Target, the N-acetyltransferase domain-containing protein from Chromobacterium: MSPILPRRRRYKLAAIEQQETLLPFVRYIPERDYPHYWQMPEADDDFDAMCAYGRECAAHLLQWLKDNRYYVGYGLLGRVARDIDFGAREQRGYWIGFFNYLEQMLFLGAQQVKVYRHVDSQHQMHAGKTMRRQLEERFGRIGR

Starting minibinder: MSKEQKKLVELLDQLDKLEEKLEELFEKLFQGDDDGKDEIEEEIEEVEKQMAELIEKFEEIMAQ

Predicted complex (target, then binder):
């Protein structure tokens, strides 16, 4: 049976609600205190259907990031990748479709900036966190 | 607070504001409007120059 595509949504959430488990492929695991970040349907004989499902999941990830911009860069995509079983050949369409769409979106984004300059600016933006930590180490916590 | 600590806090506050401006400028670039990209990149260069000056001053004070 071809997998049913998850219903599209916005992810702008109240501050009290978490968060990543609203993504259609992230599941709470009752016996531990962190989720599983790659829960796909059963393998399907239709490879293209699995790719379409994976592509849709990537769109959900991107929409989540757009709606939660301050959480960008804090490891969500890495946790997704960590939990993929790349050896499960029968389900490979899901992660192929997922990463193919992300790659297309990365390309569109990379075209908008000088990528090496932008990465250098990212290092400089983190300087404030480092400097605040150094100040706290020398003088103790500054109130805020 | 010591005179040194007050200066360092002032530098951090200025840096925080420049970081916000830099984020806003990059968001404008990522919107894809080709008009004004050269001007936005010039503003980015100026903001980064100012940030580098603040970081250098902070490091000089911390090295004392």
């Amino acid at each position: 049976m071809s997998p049913i595509l998850p219903r599209r949504r916005r992810y702008k959430l109240a501050a009290i609600e978490q968060q990543e488990t609203l993504l259609p492929f992230v599941r709470y695991i009752p016996e531990r205190d962190y989720p599983h970040y790659w829960q796909m349907p059963e393998a399907d004989d239709d490879f293209d259907a699995m790719c379409a499902y994976g592509r849709e999941c990537a769109a959900h990830l991107l929409q989540w990031l757009k709606d939660n911009r301050y959480y960008v860069g804090y490891g969500l995509l890495g946790r997704v990748a960590r939990d993929i079983d790349f050896g499960a050949r029968e389900q490979r369409g899901y992660w192929i479709g997922f990463f193919n769409y992300l790659e297309q979106m990365l390309f569109l984004g990379a075209q908008q900036v000088k990528v090496y300059r932008h990465v250098d600016s990212q290092h400089q933006m983190h300087a404030g966190k480092t400097m605040r930590r150094q100040l706290e180490e020398r003088f103790g916590r500054i109130g805020r | 607070m010591s005179k040194e600590q007050k200066k360092l806090v002032e530098l951090l506050d200025q840096l925080d504001k420049l970081e916000e401006k830099l984020e806003e400028l990059f968001e404008k670039l990522f919107q894809g409007d080709d008009d004004g990209k050269d001007e936005i990149e010039e503003e980015i260069e100026e903001v980064e120059k100012q940030m580098a000056e603040l970081i250098e001053k902070f490091e000089e004070i911390m090295a004392q």

All structures and binding effects here are predictions from computed models of the interface, not measurements.

## Candidate 1: E19S and K57R

Swapping E19S and K57R into the starting binder was predicted to be beneficial. Position 19, in the first helix, touched target M125 before and after, and a small neutral serine may suit that greasy neighbor better than a charged glutamate. Position 57, in the second helix, had no lasting target contact either way. Elsewhere, binder D13 gained a salt bridge to target R132 and binder M51 reached target M125. This became the baseline.

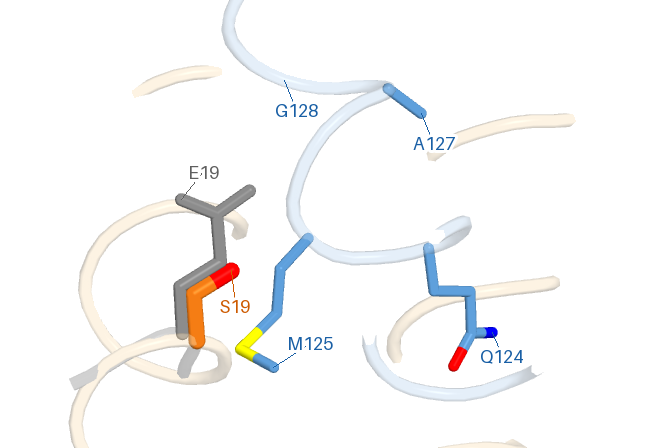
E19S near target Q124, M125, A127 and G128, with the old side chain gray, the new one orange and target residues blue. Dashes in these pictures mark polar contacts in a single prediction; only those that persist from model to model count as bonds in the text.

## Candidate 2: F58I and M62D

The pair F58I and M62D was predicted to be neutral. Isoleucine kept the second helix's hydrophobic contact with target M131. Aspartate gave up methionine's contacts with target Q134 and R138 for a salt bridge to R138, perhaps an even trade. The baseline stayed.

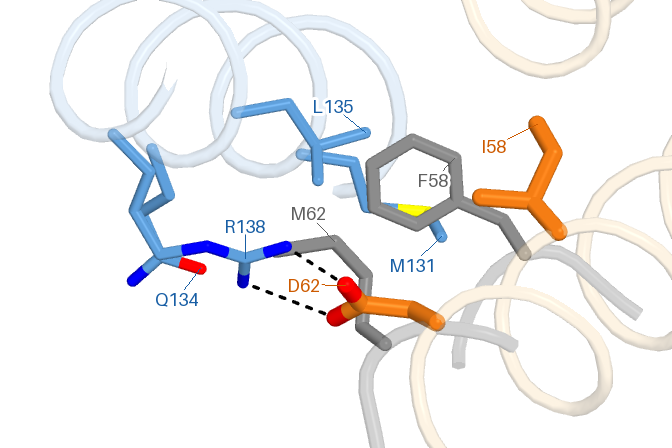
F58I and M62D with target M131, Q134, L135 and R138.

## Candidate 3: F26W and F58Y

Together, F26W and F58Y were predicted to be beneficial. In the first helix, F26 had rested against target H118 and S121. The larger tryptophan also reached target V113 and R117 and hydrogen-bonded to S121. Tyrosine stayed against target M131 while adding hydrogen bonds to its backbone and to target Q134.

Both rings offer a polar group as well as a broad surface, which plausibly suits these partly polar patches, though neither swap was tested alone. Both entered the baseline.

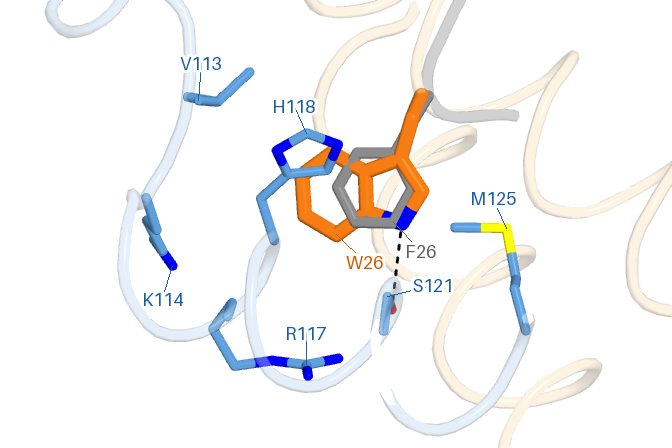
F26W among target V113, K114, R117, H118, S121 and M125.

## Candidate 4: L8A and D16E

A neutral effect was predicted for L8A with D16E, both in the first helix. Alanine only grazed target L135, where leucine had made firm contact, but binder M62 now touched that residue and may have compensated. Glutamate preserved the salt bridge to target R132. Neither swap was adopted.

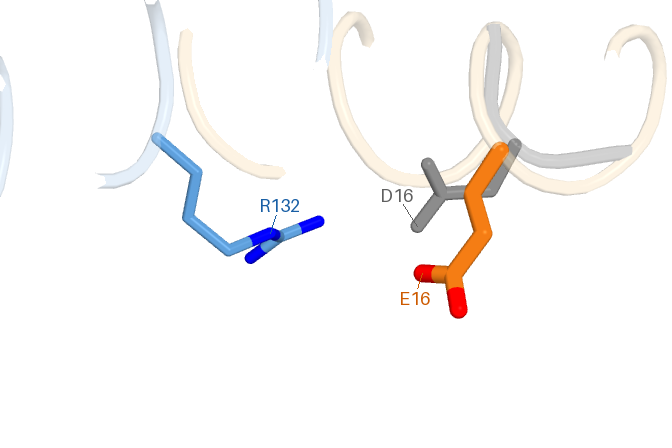
D16E beside target R132.

## Candidate 5: D16S and L22F

Combining D16S with L22F was predicted to be deleterious. Uncharged serine lost the salt bridge to target R132. In the first helix, phenylalanine added target Q124 to leucine's partners, S121 and M125, but binder E48 lost its hydrogen bond to S121 and its packing against Q124. The missing charge or crowding by the ring could be responsible. The baseline held.

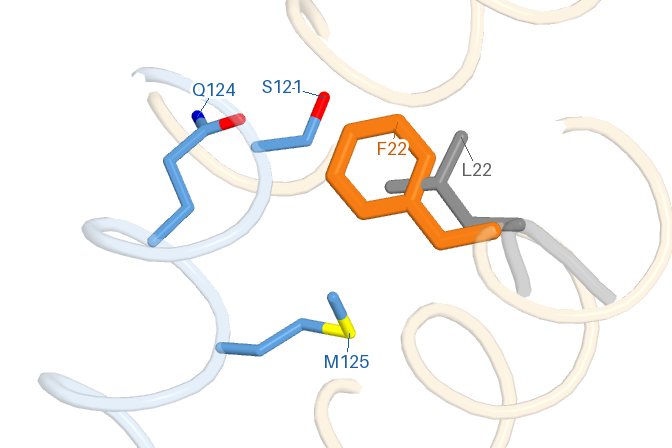
L22F with target S121, Q124 and M125.

## Candidate 6: L29Y, G32Y and E48P

The swaps L29Y, G32Y and E48P were predicted to be strongly deleterious and were dropped. Y29 settled against target V113, which leucine had only brushed, while Y32 in the loop found no stable partner. P48 retained a backbone hydrogen bond with target Q124 but lost glutamate's salt bridge to target R117 and hydrogen bond to target S121. Proline may also have strained the second helix, since it lacks the amide hydrogen that helical bonding needs.

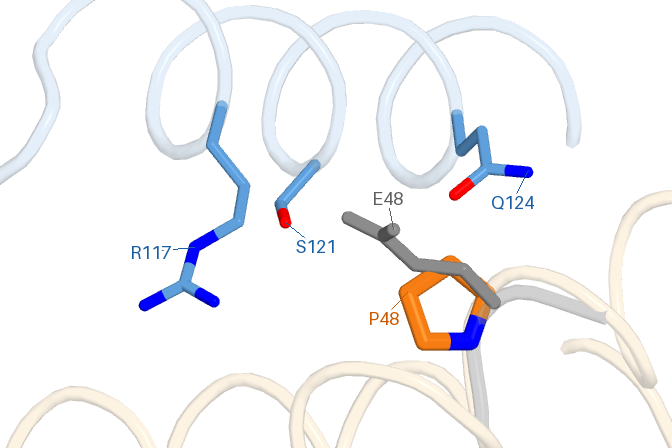
E48P near target R117, S121 and Q124.

## Candidate 7: F30Y and E41L

F30Y plus E41L was predicted to be highly deleterious. Late in the first helix, tyrosine kept phenylalanine's contacts with target V113 and H118 and added a hydrogen bond to H118, although binder W26 lost touch with V113. In the second helix, E41 had been marginally near target K114, and leucine engaged nothing. These modest contact changes do not explain so large a drop. The baseline remained.

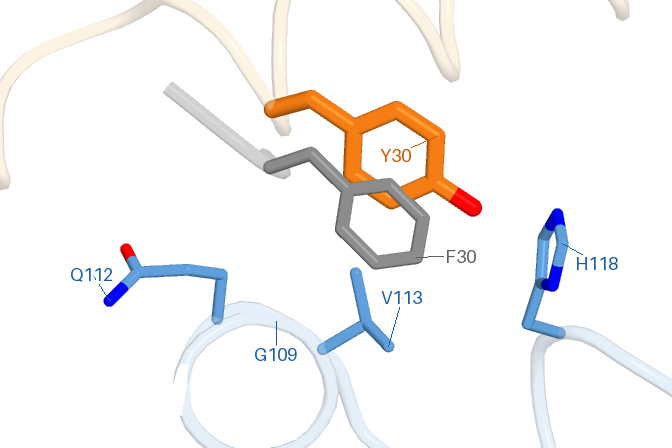
F30Y with target G109, Q112, V113 and H118.

## Candidate 8: D13S and L22V

For D13S with L22V, the predicted effect was neutral. Serine gave up a salt bridge to target R132, but binder D16 still supplied one, which may have made D13 dispensable. The smaller valine held on to target M125 and let go of target S121, which binder E48 now leaned against. The baseline was unchanged.

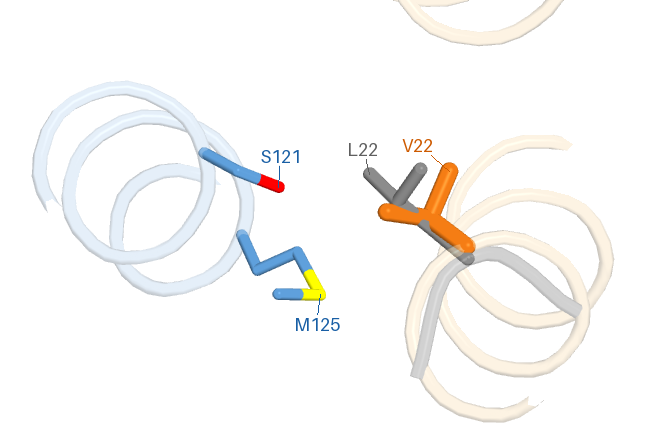
L22V beside target S121 and M125.

## Candidate 9: E23V and W26I

E23V and W26I, both in the first helix, were predicted to be severely deleterious. Valine touched target M125 just as glutamate had. Isoleucine reached only target H118, giving up tryptophan's contacts with target V113, R117 and S121, including the hydrogen bond. Losing the broad ring is the likelier cause, and the baseline kept W26.

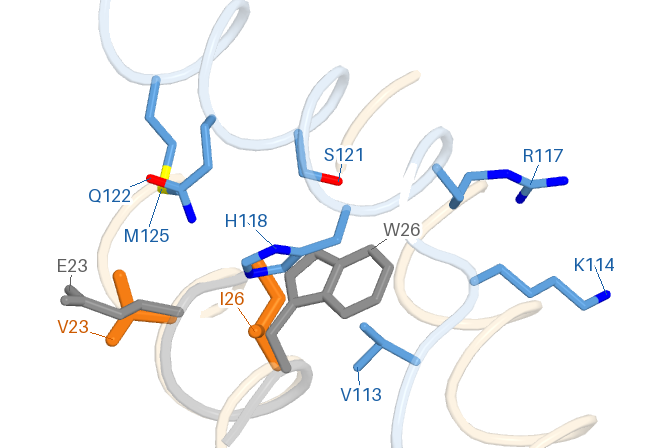
W26I and E23V with target V113, K114, R117, H118, S121, Q122 and M125.

## Candidate 10: M1L, E27A and L29G

The combination of M1L, E27A and L29G was predicted to be deleterious. At the binder's N-terminus, leucine met target I142, whereas methionine had skimmed target F139. However, alanine removed the first helix's salt bridge to target R69. Glycine lost faint contacts with target Q112 and V113, and its flexibility may have loosened that helix. None was kept.

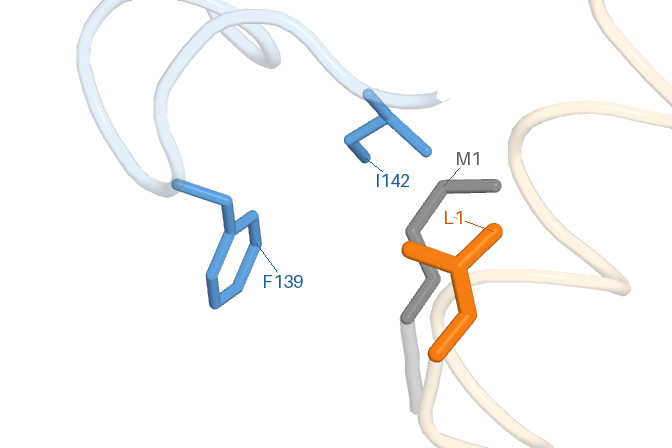
M1L near target F139 and I142.

## Candidate 11: F30V, K37R and A52N

A deleterious effect was predicted for F30V, K37R and A52N. Valine touched target Q112 in place of V113 and H118. In the second helix, R37 and N52 turned glancing contacts into hydrogen bonds, to the backbone of target Q112 and to target Q124 respectively. Such bonds compete with water and may not have repaid the lost aromatic packing. The baseline stood.

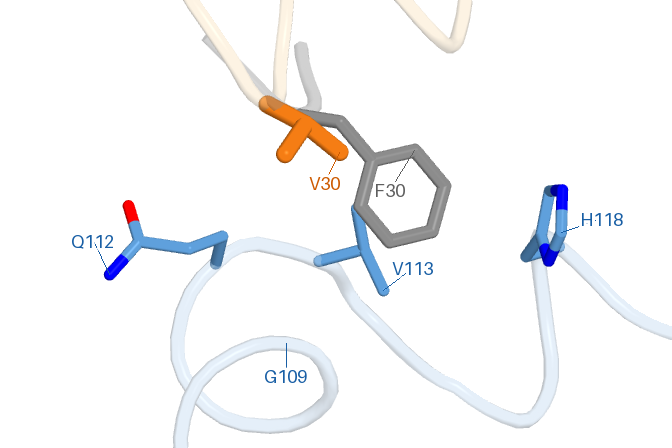
F30V with target G109, Q112, V113 and H118.

## Candidate 12: D16R and L22E

D16R together with L22E was predicted to be deleterious. Reversing the charge at 16 removed the salt bridge to target R132 and left arginine just within reach of target R144. E22 hydrogen-bonded to target S121 and still touched target M125, but put a charge where leucine had been. Either mismatch could have contributed, and both swaps were discarded.

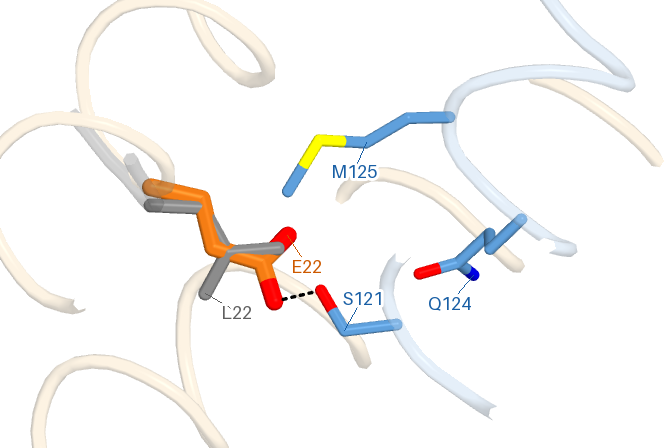
L22E with target S121, Q124 and M125.

## Candidate 13: D13Q, D16E and E48S

The set D13Q, D16E and E48S was predicted to be beneficial. Q13 exchanged its salt bridge to target R132 for a hydrogen bond to the backbone of target G143, while E16 maintained the pairing with R132. S48 released target R117 and S121 but added a hydrogen bond to target Q124 alongside the backbone one.

Binder V9, L12 and L15 also gained hydrophobic contacts with target I142, L135 and M131 respectively, although binder I55 lost M131. The first helix may have seated better, but no swap can take sole credit. All three joined the baseline.

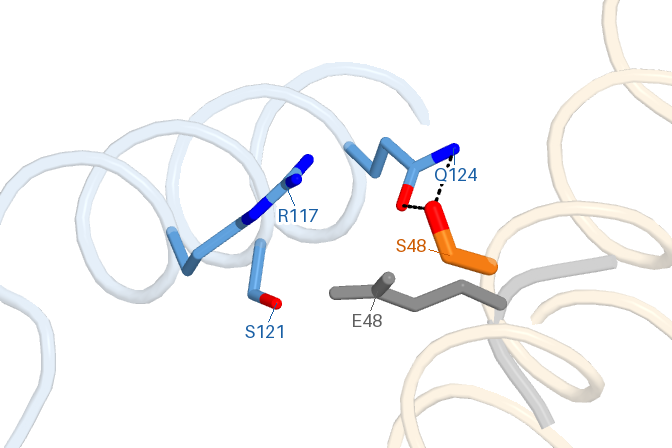
E48S near target R117, S121 and Q124.

## Candidate 14: L12V and K37W

Introducing L12V and K37W was predicted to be deleterious. Valine touched the same target residues as leucine, M131, R132 and L135, but being shorter and less helix-friendly it may have fitted less well. Nearby, binder L15 lost target M131. Tryptophan found no steady partner where lysine had grazed target Q112. The baseline stayed.

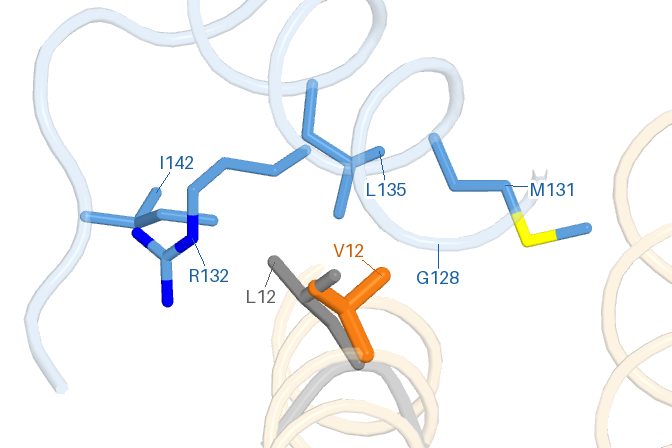
L12V among target G128, M131, R132, L135 and I142.

## Candidate 15: L8I, E16R and E27A

L8I, E16R and E27A were jointly predicted to be deleterious. Isoleucine preserved the contact with target L135, but the other swaps broke the salt bridges to target R132 and R69. R16 also sat close to the positive target R144, and binder Q13 lost its hydrogen bond. Poorer charge matching is a likely explanation, and nothing was carried forward.

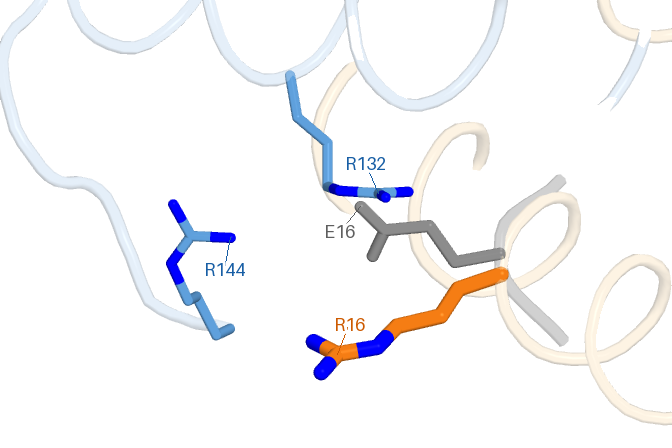
E16R with target R132 and R144.

## Candidate 16: Q5E and E45D

The prediction for Q5E with E45D was neutral. Early in the first helix, glutamate lay against target F139 as glutamine had. In the second, the shorter aspartate still formed the salt bridge to target R117. These conservative swaps kept their partners, and the baseline was retained.

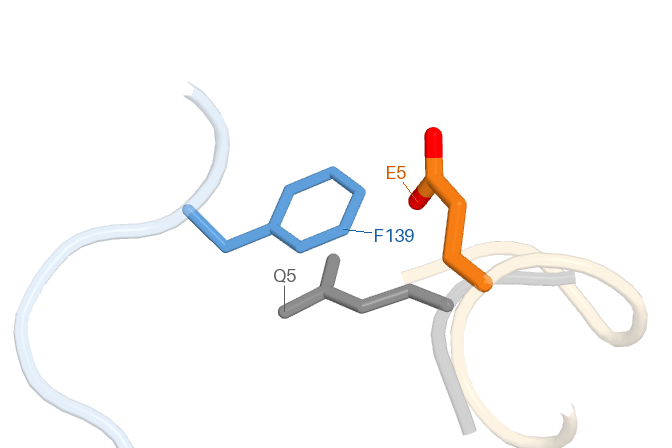
Q5E beside target F139.

## Candidate 17: F30Y, G32Q and S48T

F30Y, G32Q and S48T were predicted to be strongly deleterious and were set aside. Tyrosine kept target V113 but lost target H118, and Q32 made no lasting contact. Threonine lost serine's hydrogen bonds with target Q124 and touched target D120 instead. Both F30Y candidates fared much worse, hinting that the hydroxyl fits poorly, although both also replaced a residue elsewhere, including the flexible loop glycine here.

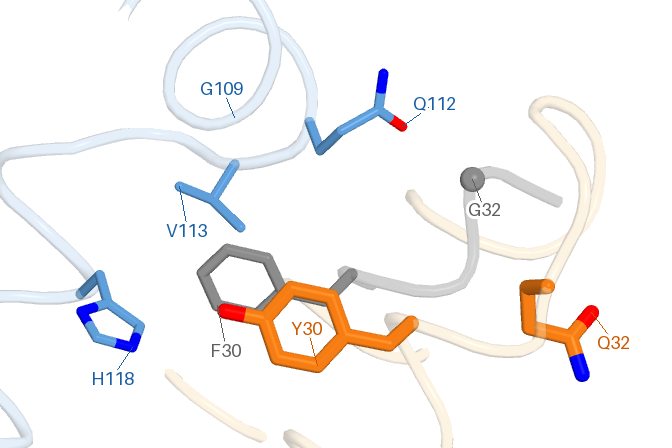
F30Y and G32Q near target G109, Q112, V113 and H118.

## What the predictions favor

The best design was candidate 13, predicted to be far better than the start, with a confidently modelled interface. It carried D13Q, D16E, E19S, F26W, E48S, K57R and F58Y.

Final sequence: MSKEQKKLVELLQQLEKLSEKLEELWEKLFQGDDDGKDEIEEEIEEVSKQMAELIERYEEIMAQ

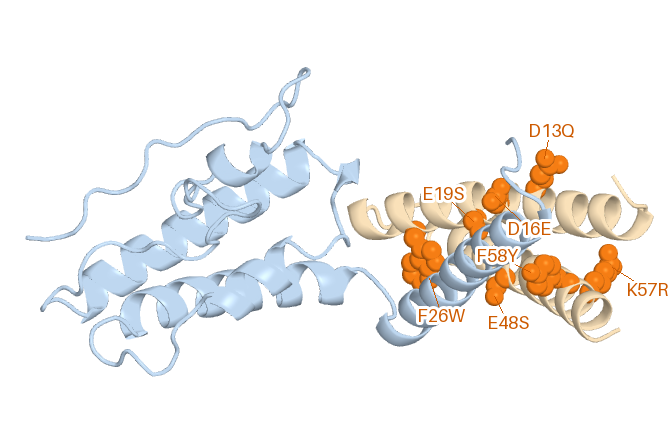
The final complex, with the target pale blue, the binder pale orange and side chains that differ from the start as orange spheres.

Because swaps came in groups, these preferences are inferences. The predictions favor aromatic binder residues against target V113 and H118: tryptophan at 26, which also bonds to target S121, and phenylalanine at 30. Target M131, L135 and I142 suit aliphatic residues at binder 8, 9, 12 and 15, notably leucine at 12, with tyrosine at 58 also reaching target Q134.

The target's arginines favor acids: aspartate or glutamate at binder 16 for R132 and at 45 for R117, and glutamate at 27 for R69. Around target S121, Q124 and M125, the predictions favor serine at binder 19 and 48 and leucine or valine at 22. They argue against serine or arginine at 16, alanine at 27, phenylalanine or glutamate at 22, proline or threonine at 48, and replacing the rings at 26 and 30.